The target is a MerR family transcriptional regulator from Bacteroidota.

Target sequence: MQKKYFITIEELCVKQNIDISFISSLQKIGLIEIITFKGIGFIEVKQLQQLERFIYLYYELDINFEGIDTITHLLQQIKHLQDEIVTIKNELRLYETNK

Starting minibinder sequence: SRVERLRRQFRQLTRDIARILNAAVAGEDSPEVRELLSAFGISPEEARKNRKKLEKFRDFIVAELEALEAAEEAADD

The two are predicted to dock like this:
């Protein structure tokens, strides 16, 4: 496990050429999670793929934060249906395997 | 069965979204198109002004939906 797990908000904004206000706005509406340690903000590297999608929507497609939030919630509703299917399938496997 | 109902609901929703976005890219101005674009924060004027961005948006959403479908198929562990 030699992967870097976190990046500072400062590093992220420099590398992606984005405003820190963009990150703050995403956090405010709950689309990303920021961890604060000793007054420094960090984001988990696992969130970078989703953040790249938000950057694309905002900077390339001019979708505002309300739109990004709506898109994200719609996709989460669809994923919730998928998760329900998986949950039911797992219950059926347990039923078939041991009973 | 409940799984079959959920799969139909999932596939119906993804197909409807894709169909409506394709109609929007084709220039249709229906209540269905306006409602979906409004939900995404896209005004009809913006959609008409920049068809290329609308195409990119449609492609983005369709790609996300396809990724969810692929994950649904692979979710059998």
């Amino acid at each position: 496990m030699q992967k870097k797990y976190f990046i500072t908000i400062e590093e992220l904004c420099v590398k992606q050429n984005i405003d820190i206000s963009f990150i703050s706005s995403l956090q405010k509406i709950g689309l990303i999670e920021i961890i604060t340690f000793k007054g420094i903000g960090f984001i988990e590297v696992k969130q970078l793929q989703q953040l790249e999608r938000f950057i694309y929507l905002y900077y390339e497609l001019d979708i505002n934060f309300e739109g990004i939030d709506t898109i994200t919630h719609l996709l989460q509703q669809i994923k919730h249906l998928q998760d329900e299917i998986v949950t039911i399938k797992n219950e059926l496997r347990l039923y078939e395997t041991n009973k | 069965s409940r799984v079959e109902r959920l799969r139909r609901q999932f596939r119906q929703l993804t197909r409807d979204i894709a169909r409506i976005l394709n109609a929007a890219v084709a220039g249709e101005d229906s209540p269905e198109v306006r409602e979906l674009l409004s939900a995404f924060g896209i005004s009809p004027e913006e959609a008409r002004k920049n068809r290329k961005k609308l195409e990119k948006f449609r492609d983005f959403i369709v790609a996300e939906l396809e990724a969810l479908e692929a994950a649904e198929e692979a979710a059998d562990d």

All structures here are predicted, and every binding outcome is computed from their interfaces rather than measured.

## Round 1: A74E

The predictions mark A74E as probably a neutral change. Position 74 lies on binder helix 4, and neither alanine nor glutamate makes a stable contact with the target from there. The added charge appears to have no partner, and the starting design remains the running best.

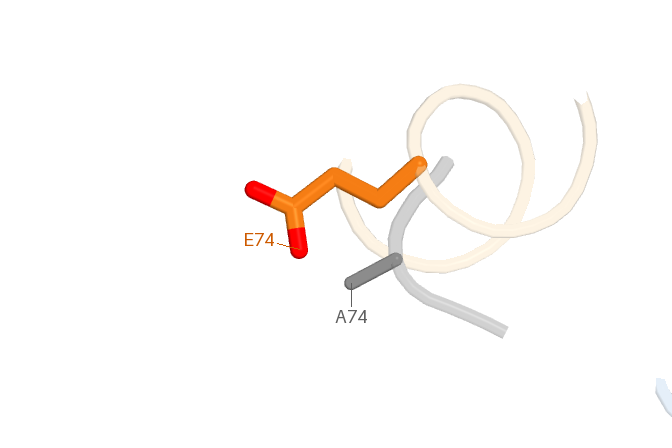
Close-up of A74E, with the old side chain in gray and the new one in orange; target residues, otherwise blue, are too distant to be drawn. Only one of the repeated predictions is pictured each time, with dashes for its possible hydrogen bonds; the text follows the consensus of the predictions, so the two can differ.

## Round 2: I17T

With I17T, binding is expected to stay level with the running best. Ile17, on binder helix 1, rests against target Leu74, whereas the smaller, more polar threonine only grazes it. Binder Phe10 also loses its contact with target Leu81. Neither contact seems essential in this setting, and the mutation is not carried forward.

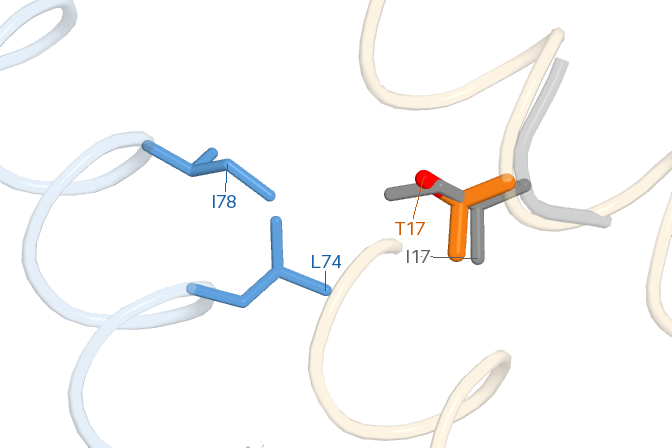
I17T beside target Leu74 and Ile78.

## Round 3: L6Y

L6Y leaves the binder's predicted hold on the target neither tighter nor looser. Leu6, on binder helix 1, lies against target Glu84 and Ile85. The larger tyrosine keeps these contacts and also reaches target Ile88, so the site appears to accept a ring without rewarding it. Leucine is retained.

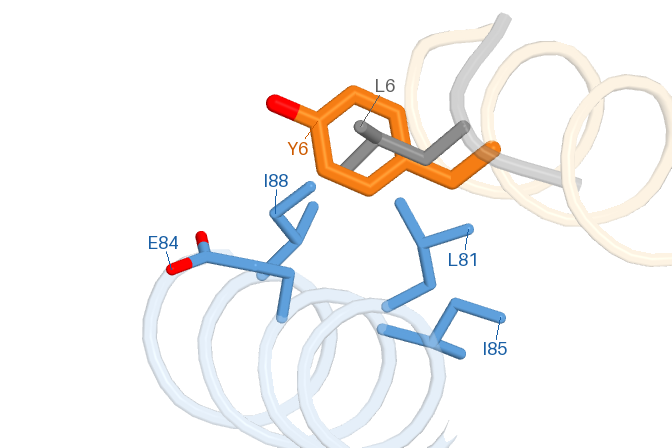
L6Y with target Leu81, Glu84, Ile85 and Ile88.

## Round 4: Q9M+L68N+D77Q

Q9M+L68N+D77Q is modelled as probably a worse binder. In the running best, Leu68 on helix 4 sits against target Ile78 and Lys79, with a backbone hydrogen bond to target Gln82. Binder Gln9 on helix 1 and the terminal Asp77 only brush target Leu81 and Arg93, respectively.

The variant cannot be placed on the target with confidence, so its contacts are unknown. Replacing a packed leucine with polar asparagine is a plausible cause, but that mutation is not tested alone. All three are discarded.

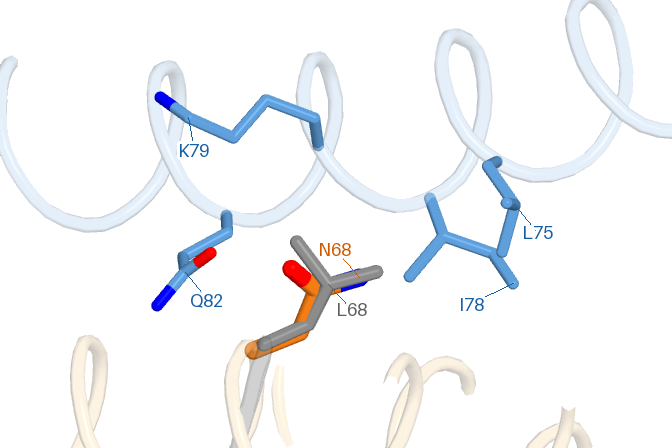
L68N with target Leu75, Ile78, Lys79 and Gln82.

## Round 5: R2E

The R2E variant is expected to bind about as well as the running best. Arg2, near the start of binder helix 1, leans on target Ile88. Glutamate gives up that contact and brings a negative charge close to target Glu84. Both changes look unfavorable, so the contacts do not explain the level result. Arginine stays.

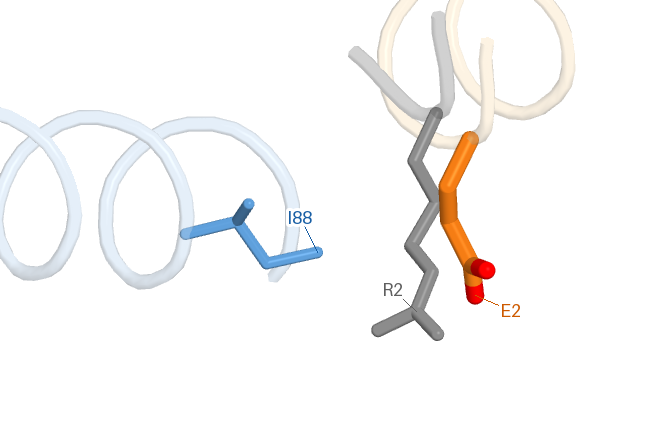
R2E next to target Ile88.

## Round 6: A75G

A75G has no clear effect on the binder's computed grip. Ala75, late in binder helix 4, touches target Val86. Glycine has no methyl group to offer and instead makes a backbone hydrogen bond to target Lys89, while binder Phe10 loses contact with target Leu81. The gain and losses may offset each other, and the running best is unchanged.

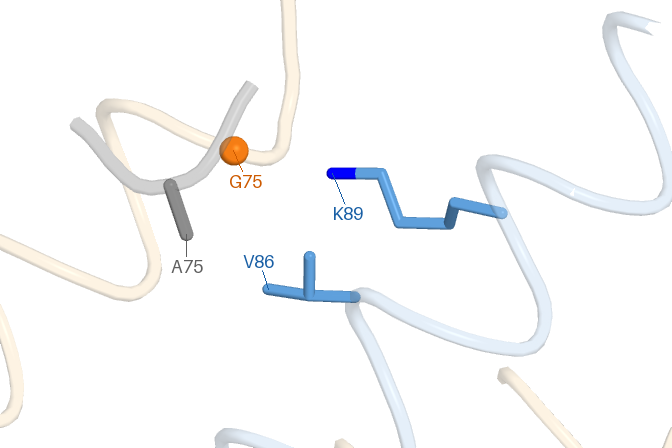
A75G with target Val86 and Lys89.

## Round 7: V3L

The predictions mark V3L as probably a better binder. Val3, on binder helix 1, reaches only target Ile88, whereas leucine spans Ile85, Ile88 and Lys89. The longer nonpolar side chain plausibly covers this face of the target helix more fully.

Elsewhere, binder Phe10 and Glu72 gain contact with target Ile85, and binder Ala75 forms a backbone hydrogen bond to target Arg93, although binder Ile17 loses its packing against target Leu74. The V3L variant becomes the running best.

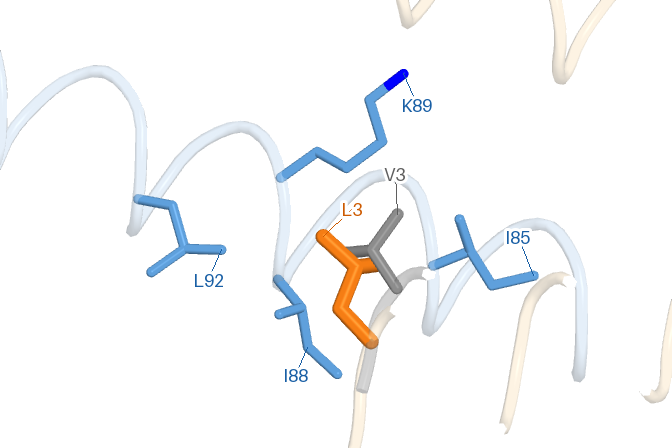
V3L with target Ile85, Ile88, Lys89 and Leu92.

## Round 8: K56G+F60R+E64G

With K56G+F60R+E64G, binding is expected to fall far below that of the running best. All three positions are on binder helix 4. Beforehand, Lys56 contacts target Leu61, Phe60 lies across target Arg53, Tyr56 and Leu57, and Glu64 touches target Leu75 and forms a salt bridge with target Arg53.

No reliable bound arrangement emerges for the variant. The glycines remove interacting side chains and may destabilize the helix, while arginine could place a repelling charge near target Arg53. These effects cannot be separated, and the set is dropped.

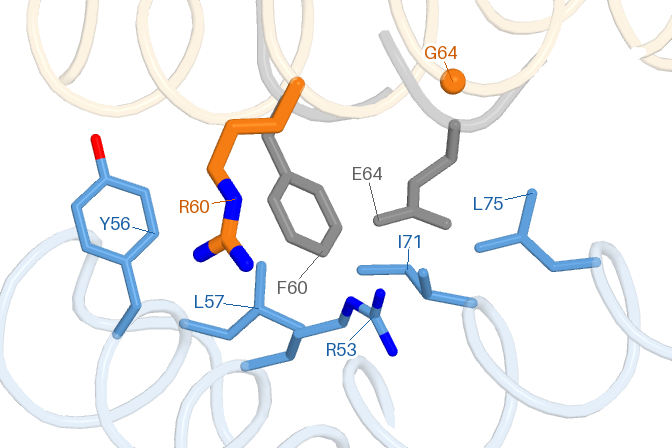
F60R+E64G, with the variant overlaid on the earlier design's pose, near target Arg53, Tyr56, Leu57, Ile71 and Leu75.

## Round 9: L3K

L3K makes the predicted hold much looser. It removes the helix 1 leucine that covers target Ile85, Ile88 and Lys89, and the variant's position on the target becomes uncertain. Lysine would bring a positive charge to a largely nonpolar patch beside another lysine. Taken with the valine result, this suggests that the site needs hydrophobic character as well as reach. Binder Leu3 is kept.

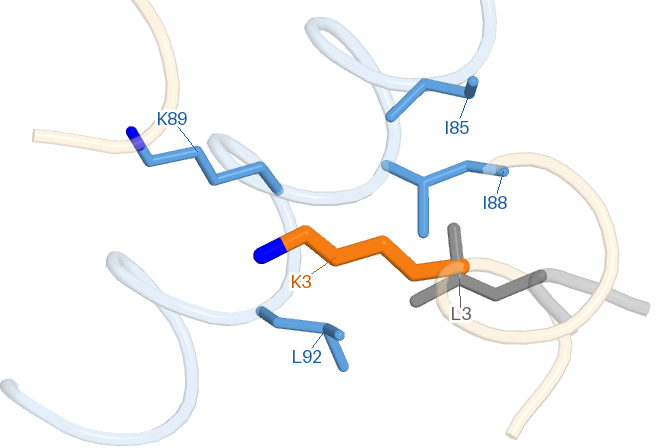
L3K with target Ile85, Ile88, Lys89 and Leu92.

## Round 10: F40H

F40H is computed to be probably a far worse binder. In the running best, Phe40 on helix 2 nestles against target Ile71 and Leu74, but the histidine variant yields no dependable model of the complex. Histidine's ring is smaller and more polar, which likely makes it a poor partner for these aliphatic side chains. Phenylalanine is retained.

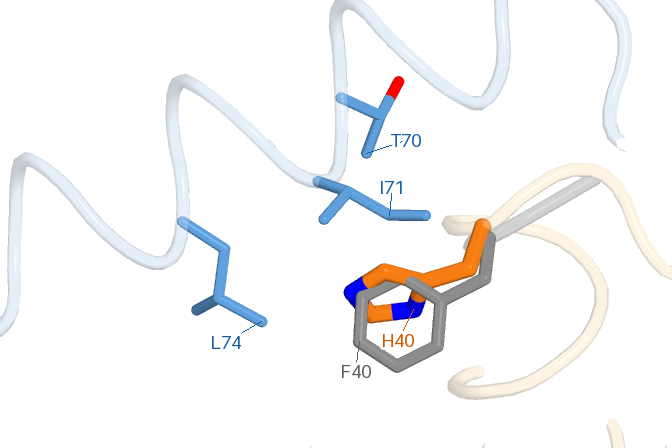
F40H with target Thr70, Ile71 and Leu74.

## Round 11: D77Y

Once D77Y is introduced, binding is expected to match the running best. The binder's last residue only skims target Arg93, whether it is aspartate or tyrosine. Binder Ile17 and Phe40 pick up contacts with target Leu74 and Thr70, respectively, while binder Leu68 loses its backbone hydrogen bond to target Gln82. The terminus seems to contribute little, and the mutation is not adopted.

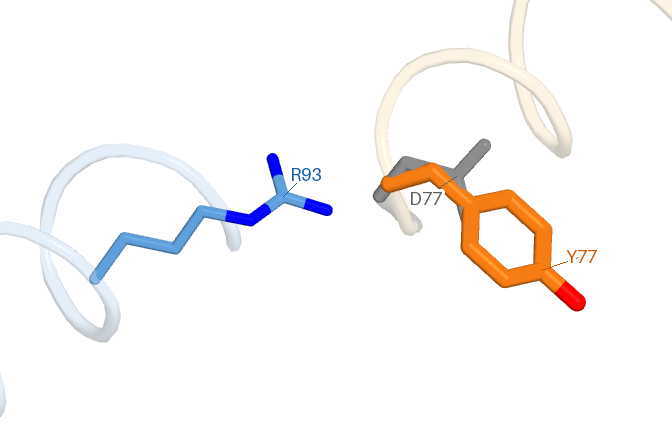
D77Y near target Arg93.

## Round 12: F57W+I61M+D77Y

F57W+I61M+D77Y loosens the modelled hold on the target. On binder helix 4, Phe57 sits among target Leu57, Leu61, Ile63 and Ile71, whereas tryptophan makes only glancing contact with Leu61, Ile63 and Ile71. On the same helix, Met61 engages target Ile71 more fully than isoleucine does. The binder's terminal Tyr77 has no lasting contact.

Binder Leu3 also shifts from target Ile85 to Leu92, and binder Ile17 and Phe40 gain target Leu74 and Thr70, respectively. Since D77Y alone is neutral, the helix 4 mutations are the likelier cause, perhaps because tryptophan is too bulky. None of the three is carried forward.

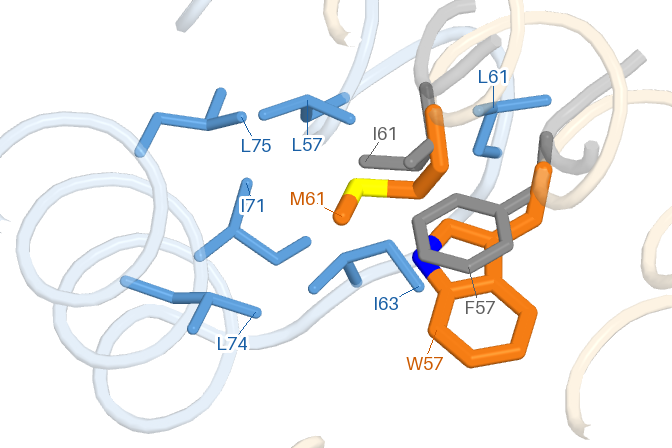
F57W+I61M with target Leu57, Leu61, Ile63, Ile71, Leu74 and Leu75.

## Round 13: F57L

The predictions mark F57L as probably a far better binder. Of the target residues that the helix 4 phenylalanine contacts (Leu57, Leu61, Ile63 and Ile71), leucine keeps only Leu61. Elsewhere, binder Ile17 regains target Leu74 and binder Phe40 regains target Thr70, while binder Asp76 loses its packing against target Lys89.

The contacts alone do not account for so large a gain. One inference, consistent with the tryptophan-containing variant, is that a ring crowds this site and a smaller hydrophobic residue lets its neighbors settle. F57L joins V3L in the running best.

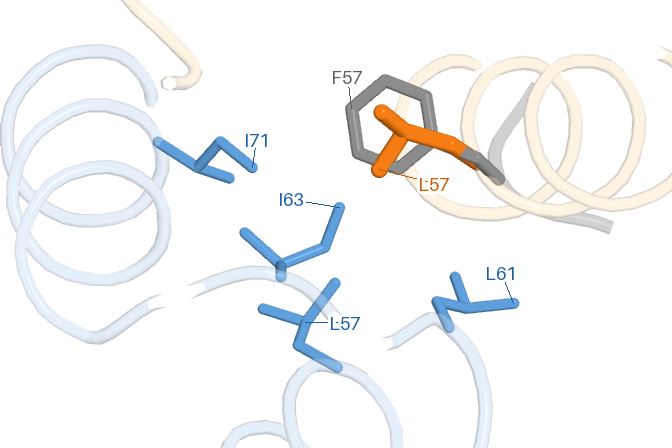
Binder mutation F57L with target Leu57, Leu61, Ile63 and Ile71.

## Round 14: F40Y

With F40Y, binding is expected to decrease relative to the running best. Phe40 on binder helix 2 contacts target Thr70, Ile71 and Leu74, and tyrosine keeps Thr70 and Ile71 but loses Leu74. Its hydroxyl may be hard to accommodate on this mostly nonpolar surface. The histidine result also points to a preference for a nonpolar ring, and phenylalanine stays.

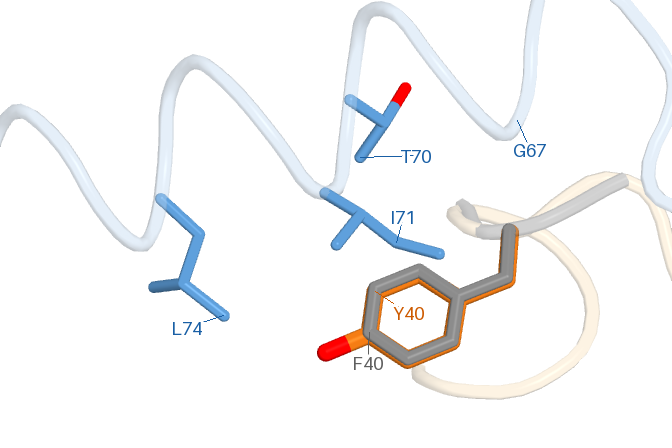
F40Y with target Gly67, Thr70, Ile71 and Leu74.

## Round 15: R7K+I17T+E73A

R7K+I17T+E73A tightens the binder's predicted hold. On binder helix 1, Lys7 behaves much like arginine, touching target Ile85 and sitting near the like charge of target Lys89. Binder Thr17 exchanges isoleucine's packing against target Leu74 for light contact with Leu74 and Ile78. Position 73, on binder helix 4, has no stable target contact before or after.

Binder Leu13 gains a contact with target Gln77, but the source of the improvement is unclear. I17T alone is neutral in the starting design, and the other mutations are not tested separately. All three enter the running best.

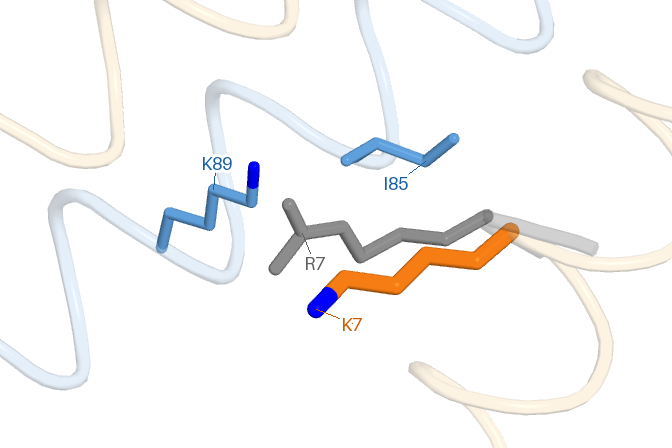
R7K with target Ile85 and Lys89.

## Round 16: Q9V

Q9V is modelled as probably a neutral change. In the running best, Gln9 on helix 1 lies against target Leu81, and valine does the same. This contact appears to tolerate either a polar or a small hydrophobic side chain. Glutamine is retained.

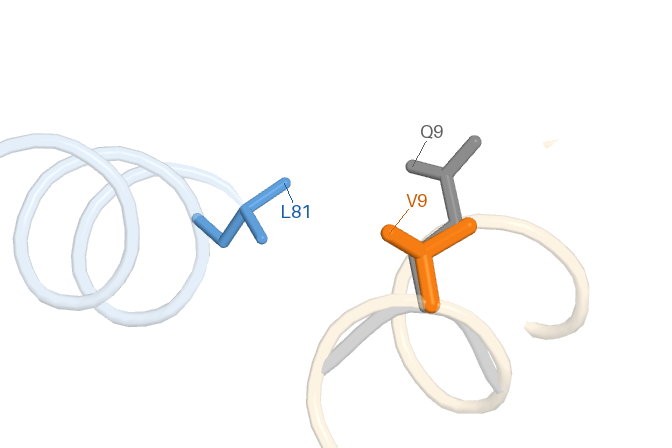
Q9V beside target Leu81.

## The final design and the target's preferences

The best design overall is the round 15 variant, which carries V3L+R7K+I17T+F57L+E73A and is predicted to bind far better than the starting design.

Final sequence: SRLERLKRQFRQLTRDTARILNAAVAGEDSPEVRELLSAFGISPEEARKNRKKLEKLRDFIVAELEALEAAEAAADD

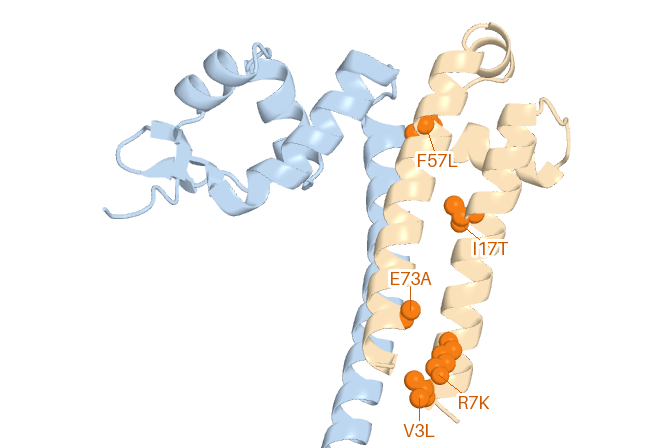
The whole final complex, with the target in pale blue, the binder in pale orange and the side chains that differ from the start as orange spheres.

The predictions favor a binder that covers the target's hydrophobic helical surfaces with nonpolar side chains of suitable size. On binder helix 1, Leu3, Leu6, Phe10 and Leu13 follow the target from Gln77 to Lys89. The clearest preference there is at position 3, where leucine outranks valine and lysine fares far worse. At binder position 40, facing target Thr70, Ile71 and Leu74, phenylalanine is favored over the more polar rings tried. At binder position 57, beside target Leu61, leucine is strongly favored over phenylalanine despite touching less of the target.

On binder helix 4, the models also support keeping hydrophobic Phe60 and Leu68, Lys56 against target Leu61, and acidic Glu64 opposite target Arg53, although this evidence comes only from combined mutations. Further salt bridges flank the final interface, from binder Arg2 to target Glu84, binder Lys53 to target Asp62, and binder Glu72 and Asp76 to target Lys89. The single mutations tried at binder positions 2, 6, 9, 17, 74, 75 and 77 make little predicted difference.

The changes to avoid in the binder, according to the predictions, are a positive charge at position 3, a polar ring at 40, aromatic bulk at 57, and combinations that replace the contacting side chains of helix 4 with glycine or polar residues.